Designing a helical minibinder against a Pirellulaceae DUF1795 protein

The site on this DUF1795 domain-containing protein from Pirellulaceae mixes aromatic and aliphatic side chains with amides and carboxylates, spread over strands, loops and a helix. Covering nonpolar surface is generally favorable, but taking water away from a polar group has a cost unless that group finds a new partner. A binder has to balance the two, and the one examined here is a 70-residue minibinder with two helices.

Target sequence: MPATFDEFGLRFLYPDNWTSVVDEEEAGNSATLQLPSGGFCSIVRDQSQNLDEQLVDEIRDAIIAEYNEVESEILPIDQFFDNGLAVDLKFYYLDLLVMLRTIVTRIAGQRFVIQIQSESRDFDANEMVFAAILKQLRECDPSDE

Starting binder sequence: MSRREFLRRIYRLLSINHRHLVFMYLIWGARRLGVDELDPNDPEYQAFMREARAYLAAFDEKRRELEEEE

Structure prediction before any mutation:
Amino acid sequence: MPATFDEFGLRFLYPDNWTSVVDEEEAGNSATLQLPSGGFCSIVRDQSQNLDEQLVDEIRDAIIAEYNEVESEILPIDQFFDNGLAVDLKFYYLDLLVMLRTIVTRIAGQRFVIQIQSESRDFDANEMVFAAILKQLRECDPSDE
Amino acid sequence: MSRREFLRRIYRLLSINHRHLVFMYLIWGARRLGVDELDPNDPEYQAFMREARAYLAAFDEKRRELEEEE
């Protein structure tokens, strides 16, 4: 009984107890899936001309400016996609340790920002679900046939 | 795209992050107190909400400043 995401030319299955939320100002460019624990997985179609590194750097800098004890780790992109950048940020929101995974990648010629955020233990508990979603997204690119 | 438009998009993107931090904080706060949801008259609820609103307000103010600069 999984739910289906079908936006921006991307299609994947996700748990049916997650909630889909649409940003009305960014309708057609942004979709967010909310976990029951308060985490989220969002997919944003980004049409800016900036480098992937600039995009990631500005996200990181904004998090560092707002939150405490931010740790940053660049991940090998080939764990997720054949192109792009992946960065983990770990920071405290008040007294909770938060994991934020940001992936910038091109799928079928479009650039997407994929963000997965949750409390760190909840992130670990859902890691296989997140990995399954990313694998399905990777399979949306027909050019590798 | 100008740098100002780029930063505006970054802060709109991050508003998703910030709002979900508030939701997460409320869910974990209720769990810490052993309740299904926080009582609005509970002083601990009021403390949680004061801090959460401050983060949200600060982030929204920065986003608004980027939208007002022309």

All structures here are computer models, and the effects on binding are predicted by scoring those modelled interfaces, with nothing measured. Each trial alters the best design so far and is compared with it. Changes always refer to binder residues.

Trial 1 makes the change I27L, which is expected to hurt. In the binder's first helix, I27 rests against target loop residue S37. Leucine has the same size but branches farther from the backbone, so shape may matter here. The variant cannot be placed reliably on the target, which leaves that idea untested, and I27 stays.

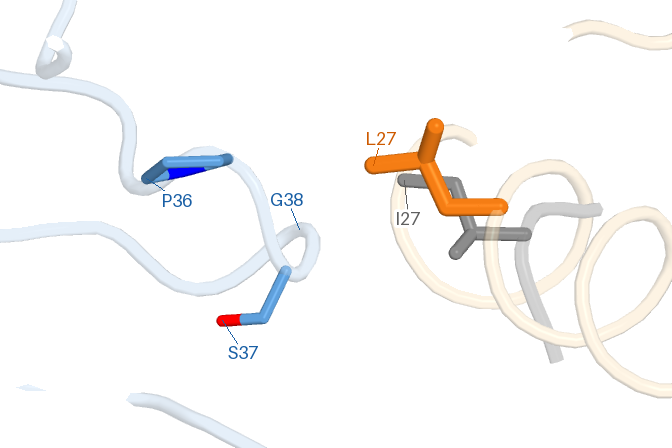
I27L near target P36, S37 and G38, with the old side chain in gray, the new one in orange and target residues in blue. Only one of the repeated predictions is pictured each time, with dashes for its possible hydrogen bonds; only those that persist from model to model count as bonds in the text.

In trial 2, L13H decreases predicted affinity. Binder L13 lies against target V44 and I59, both aliphatic. The model gives no dependable position for the histidine variant, but a polar ring is plausibly a poor substitute where the neighboring side chains offer no hydrogen bonds. Leucine is retained.

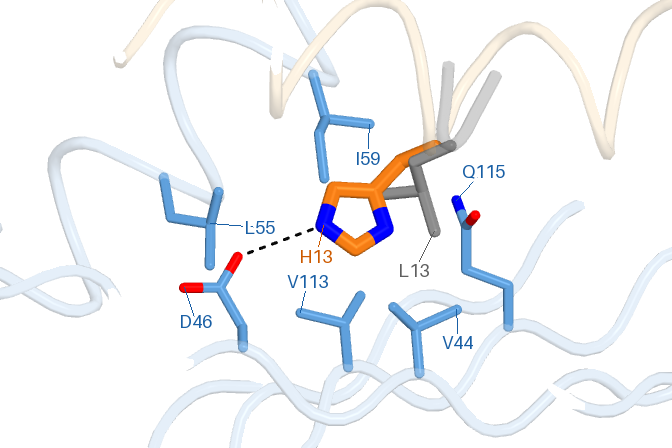
L13H among target V44, L55, I59 and Q115.

Trial 3 tries M1L, and the result is inferior by the score. M1, in the loop at the binder's start, touches target S48. How the leucine variant sits is uncertain, and this peripheral contact does little to explain the loss. The starting design remains the best so far.

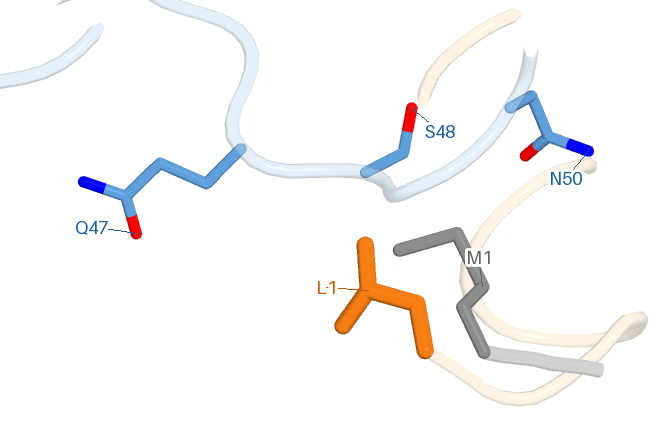
M1L beside target Q47, S48 and N50.

With Y55K in trial 4, predicted affinity increases greatly. From the binder's second helix, Y55 leans on target Y67 and Y93. Lysine instead lies along target E66, forming a salt bridge with its carboxylate and a hydrogen bond to its backbone. A flexible chain with a positive tip probably suits this acidic spot on the target helix.

The interface also shifts elsewhere. Binder L14 gains contact with target A62, and binder H18 with target Y93, while binder L7, I10 and R12 lose their respective contacts with target E58, I59 and E26. The benefit may therefore include a change in overall seating. Y55K is carried forward.

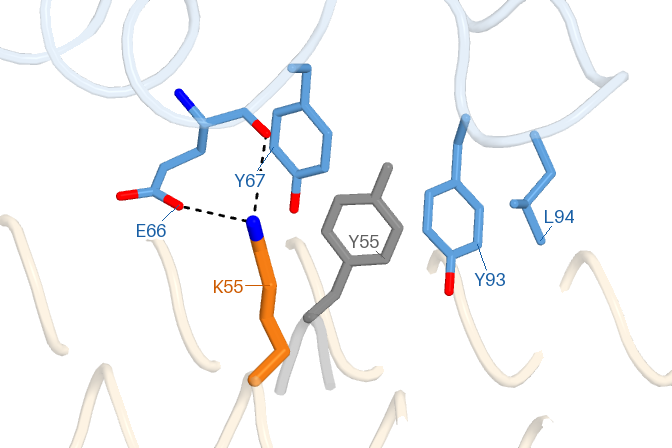
Y55K with target E66, Y67, Y93 and L94.

Trial 5 combines R3E+K55Y and is far inferior by the score. It removes the lysine that pairs with target E66 and reverses the charge of binder R3, which forms a salt bridge with target E58. No trustworthy bound arrangement emerges. Undoing the previous gain could account for much of the loss, so the cost of R3E itself is unknown. Neither change is kept.

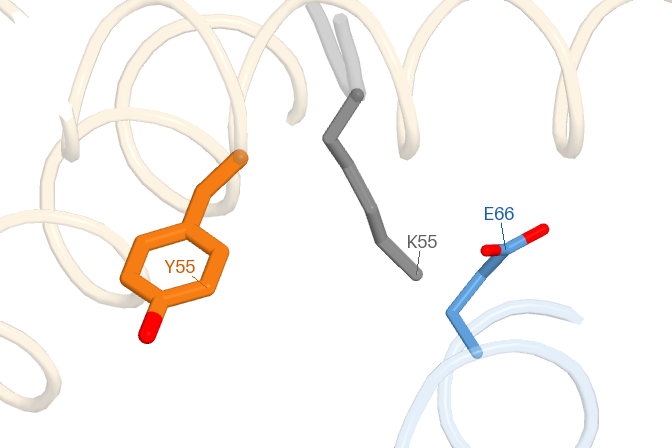
K55Y near target E66, with the variant laid onto the earlier design's pose.

F6Q, in trial 6, leaves predicted affinity essentially unchanged. The binder's phenylalanine touches target N50, L55 and E58, whereas glutamine reaches only E58. Meanwhile binder I10, L14 and W28 pick up contacts with target I59, E66 and R121, respectively, which may offset the missing ring. With no advantage to the change, F6 stays.

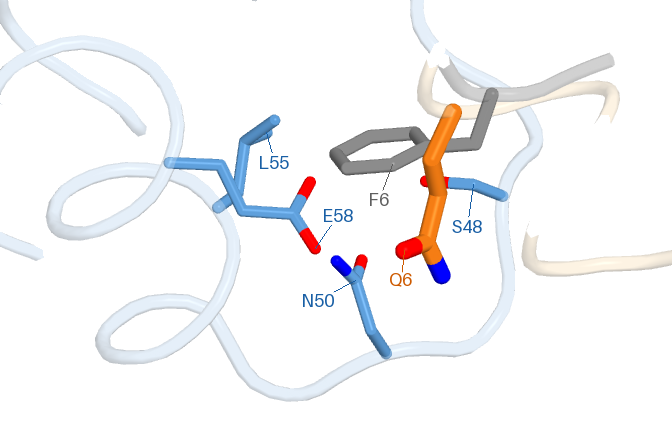
F6Q alongside target N50, L55 and E58.

Trial 7 introduces H20M+I27K, a pair that is expected to hurt. Binder H20 lies against target strand residues Q34 and F40 and hydrogen-bonds to Q34. Methionine keeps both neighbors but loses that bond, and the backbone hydrogen bond between binder N17 and target Q117 also disappears. Lysine at binder position 27 still touches target S37. The lost bonds are a plausible cause, but either change could contribute, and both are dropped.

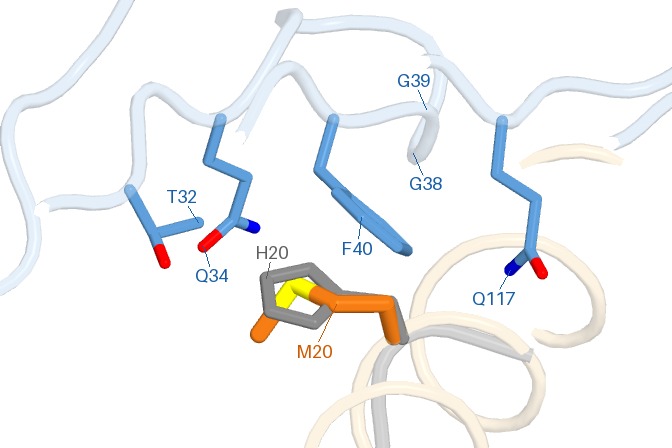
H20M with target Q34, F40 and Q117.

Predicted affinity decreases sharply with R12P in trial 8. In the best design so far, binder R12 forms salt bridges with target D23 and E25 and also touches E26 in the same acidic loop. Proline removes the positive charge and, having no backbone amide hydrogen, tends to disrupt a helix. Either effect could matter, and the variant has no reliable placement from which to judge. R12 is kept.

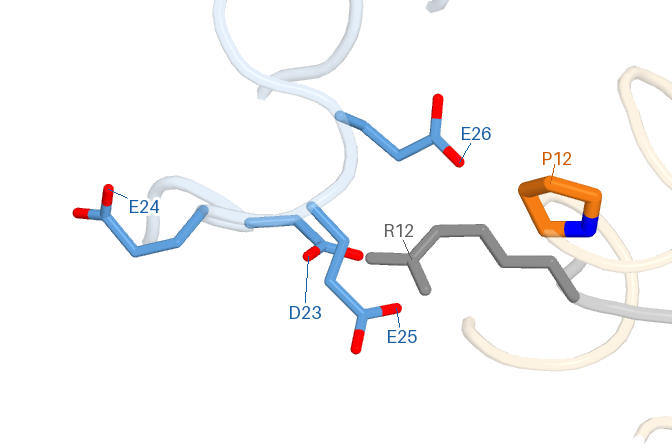
R12P facing target D23, E24, E25 and E26.

Trial 9, H20V+F23T, is expected to hurt a great deal. Valine at binder position 20 touches target G39 and F40 but gives up histidine's contact and hydrogen bond with target Q34. Binder F23 rests on target G38, whereas threonine finds no consistent partner. The backbone hydrogen bond between binder N17 and target Q117 is lost again. Shortening both side chains may leave this patch poorly covered, though their shares cannot be separated. The pair is discarded.

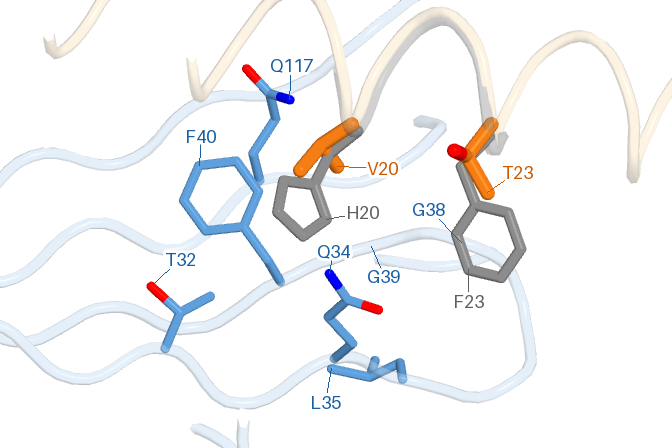
H20V+F23T near target Q34, G38, G39 and F40.

In trial 10, H20N alone is inferior by the score. Asparagine preserves the hydrogen bond to target Q34 and the contact with target F40, but no longer nestles against Q34. Elsewhere, binder I10 gains target I59, while binder R9 loses a salt bridge with target D46. The hydrogen bond seems insufficient by itself, which suggests that histidine's flat ring contributes too. H20 stays.

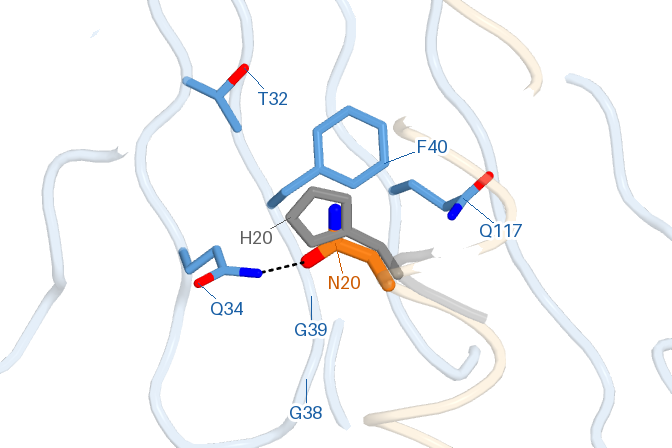
H20N beside target T32, Q34 and F40.

Trial 11 makes L21M+M24I, and predicted affinity decreases. Binder L21 occupies a largely nonpolar pocket formed by target Y67, F91, Y93, V98 and Q117, and methionine meets the same residues. At binder position 24, isoleucine retains target G38, S118 and E119 but loses target L96. Its shorter reach may be responsible, although a poorer fit at position 21 is also possible. Both original residues remain.

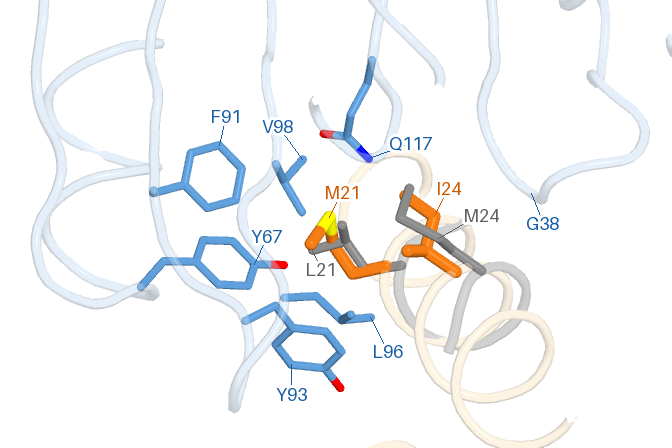
L21M+M24I among target G38, Y67, F91, Y93, L96 and V98.

Trial 12 makes I16K+F23K, which is superior by the score. Binder I16 only grazes target D23, whereas lysine forms a salt bridge with it and a hydrogen bond to target S42. At binder position 23, the ring's contact with target G38 gives way to a hydrogen bond with target Q34. Binder R9 also settles against target D46, and binder H20 eases away from target Q34. Long side chains with charged tips appear to suit this polar part of the site, although neither lysine is tested alone. Both join K55 in the best design so far.

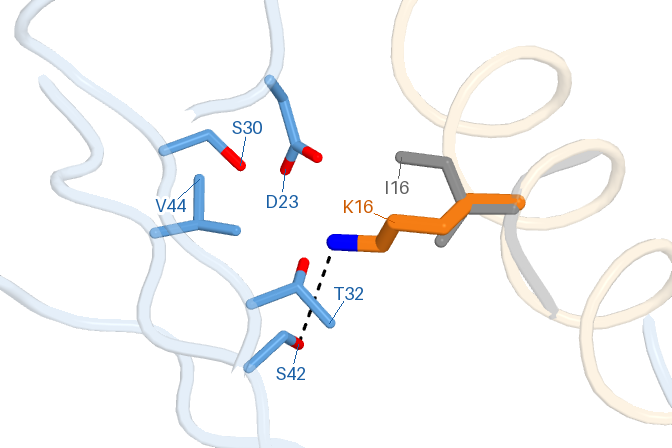
I16K with target D23, T32 and S42.

H20Y, in trial 13, is expected neither to help nor to hurt. Binder H20 now touches only target F40. Tyrosine covers target T32, Q34 and F40 and hydrogen-bonds to Q34. Binder K16 gains a hydrogen bond to target T32, while binder R9 sits less closely against target D46. This tolerance fits a preference for an aromatic ring at position 20, and it shows that added contacts need not improve a prediction. Histidine is retained.

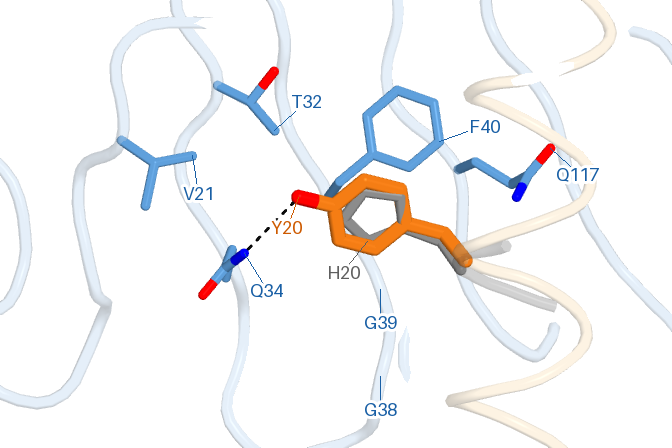
H20Y alongside target T32, Q34 and F40.

Trial 14 tests R9H, and the two designs are about level by the score. Binder R9 forms salt bridges with target E26 and D46, while histidine merely brushes target V44 and D46. A new hydrogen bond from binder N17 to target Q115 may compensate, or the salt bridges may be worth little because water competes for the charges. R9 stays.

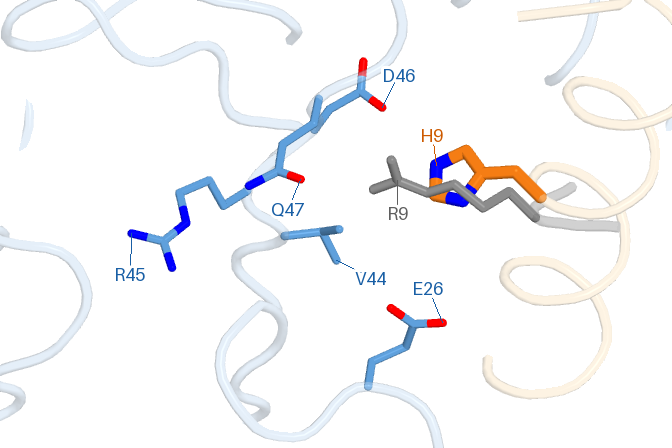
R9H near target E26, V44 and D46.

With R3N+N17V in trial 15, predicted affinity holds about steady. Asparagine at binder position 3 loses the salt bridge with target E58 and finds no lasting replacement. Valine at position 17 keeps the contact with target F40 and the backbone hydrogen bond with target Q117, which may explain why it is tolerated. Binder R9 and K16 gain hydrogen bonds to the target's R45 backbone and T32, respectively, and K16 also meets target F40. Binder H18 and R31 no longer rest against target Y67 and S37. Gains and losses may cancel, and the pair is not adopted.

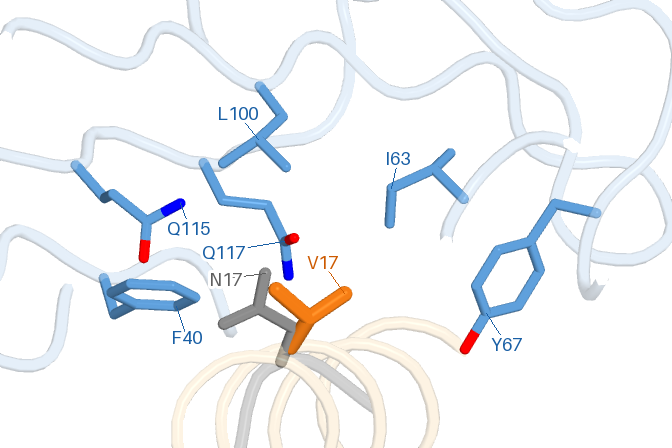
N17V among target F40, Y67, Q115 and Q117.

Trial 16 introduces W28R, which is expected to help. Binder W28 lies against target L96 and E119. Arginine gives up E119 but keeps L96 and adds a salt bridge with target loop residue D95. It probably suits this boundary because its hydrocarbon stem can cover the leucine while its tip pairs with the acid. Binder F6 and I10 also gain contacts with target Q54 and I59, and binder Y11 hydrogen-bonds to target E66. In exchange, binder R9, Y25 and R31 lose close packing with target D46, Y93 and S37, respectively. The change is kept.

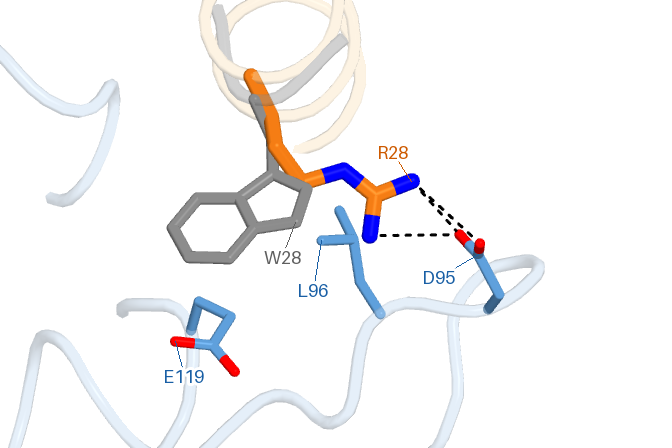
W28R beside target D95, L96 and E119.

The best design overall is the starting binder with I16K+F23K+W28R+Y55K. It is far superior to the start by the score, and its interface is modelled with confidence.

Final binder sequence: MSRREFLRRIYRLLSKNHRHLVKMYLIRGARRLGVDELDPNDPEYQAFMREARAKLAAFDEKRRELEEEE

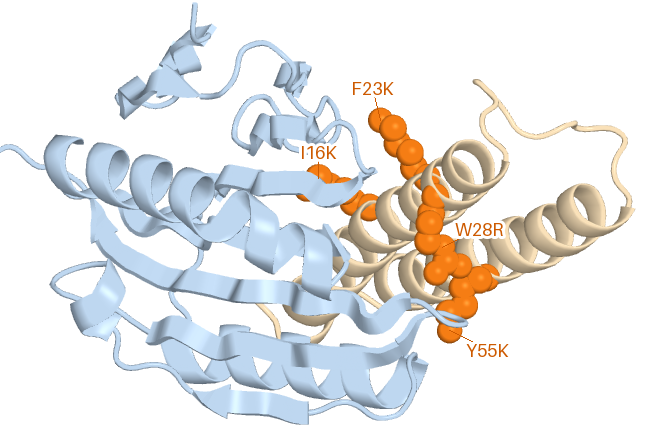
The whole final complex, with the target in pale blue, the binder in pale orange and the side chains that differ from the start as orange spheres.

The predictions favor a binder whose first helix lays nonpolar side chains along the middle of the site. Binder L13 meets target I59, binder L21 fills the pocket around target Y67, F91 and Y93, and binder M24 reaches target L96, although the evidence for positions 21 and 24 comes from a joint change. Beside target F40, binder position 20 does best with an aromatic ring that can hydrogen-bond, either histidine or tyrosine. Binder M1 and I27 are both preferred to leucine, for reasons the contacts leave unclear.

Around this core, the predictions favor long, positively charged side chains within reach of the target's acids and amides. The strongest case is binder K55 at target E66. Binder R28 at target D95 follows the same pattern, as does the binder pair K16 and K23, which in the final model hydrogen-bond to target T32 and Q34. Some salt bridges appear dispensable, since variants lacking those of binder R3 or R9 hold their predicted affinity. The changes to avoid are a polar ring at binder position 13, a nonaromatic residue at 20, proline in place of the helical R12, and a return to tyrosine at 55.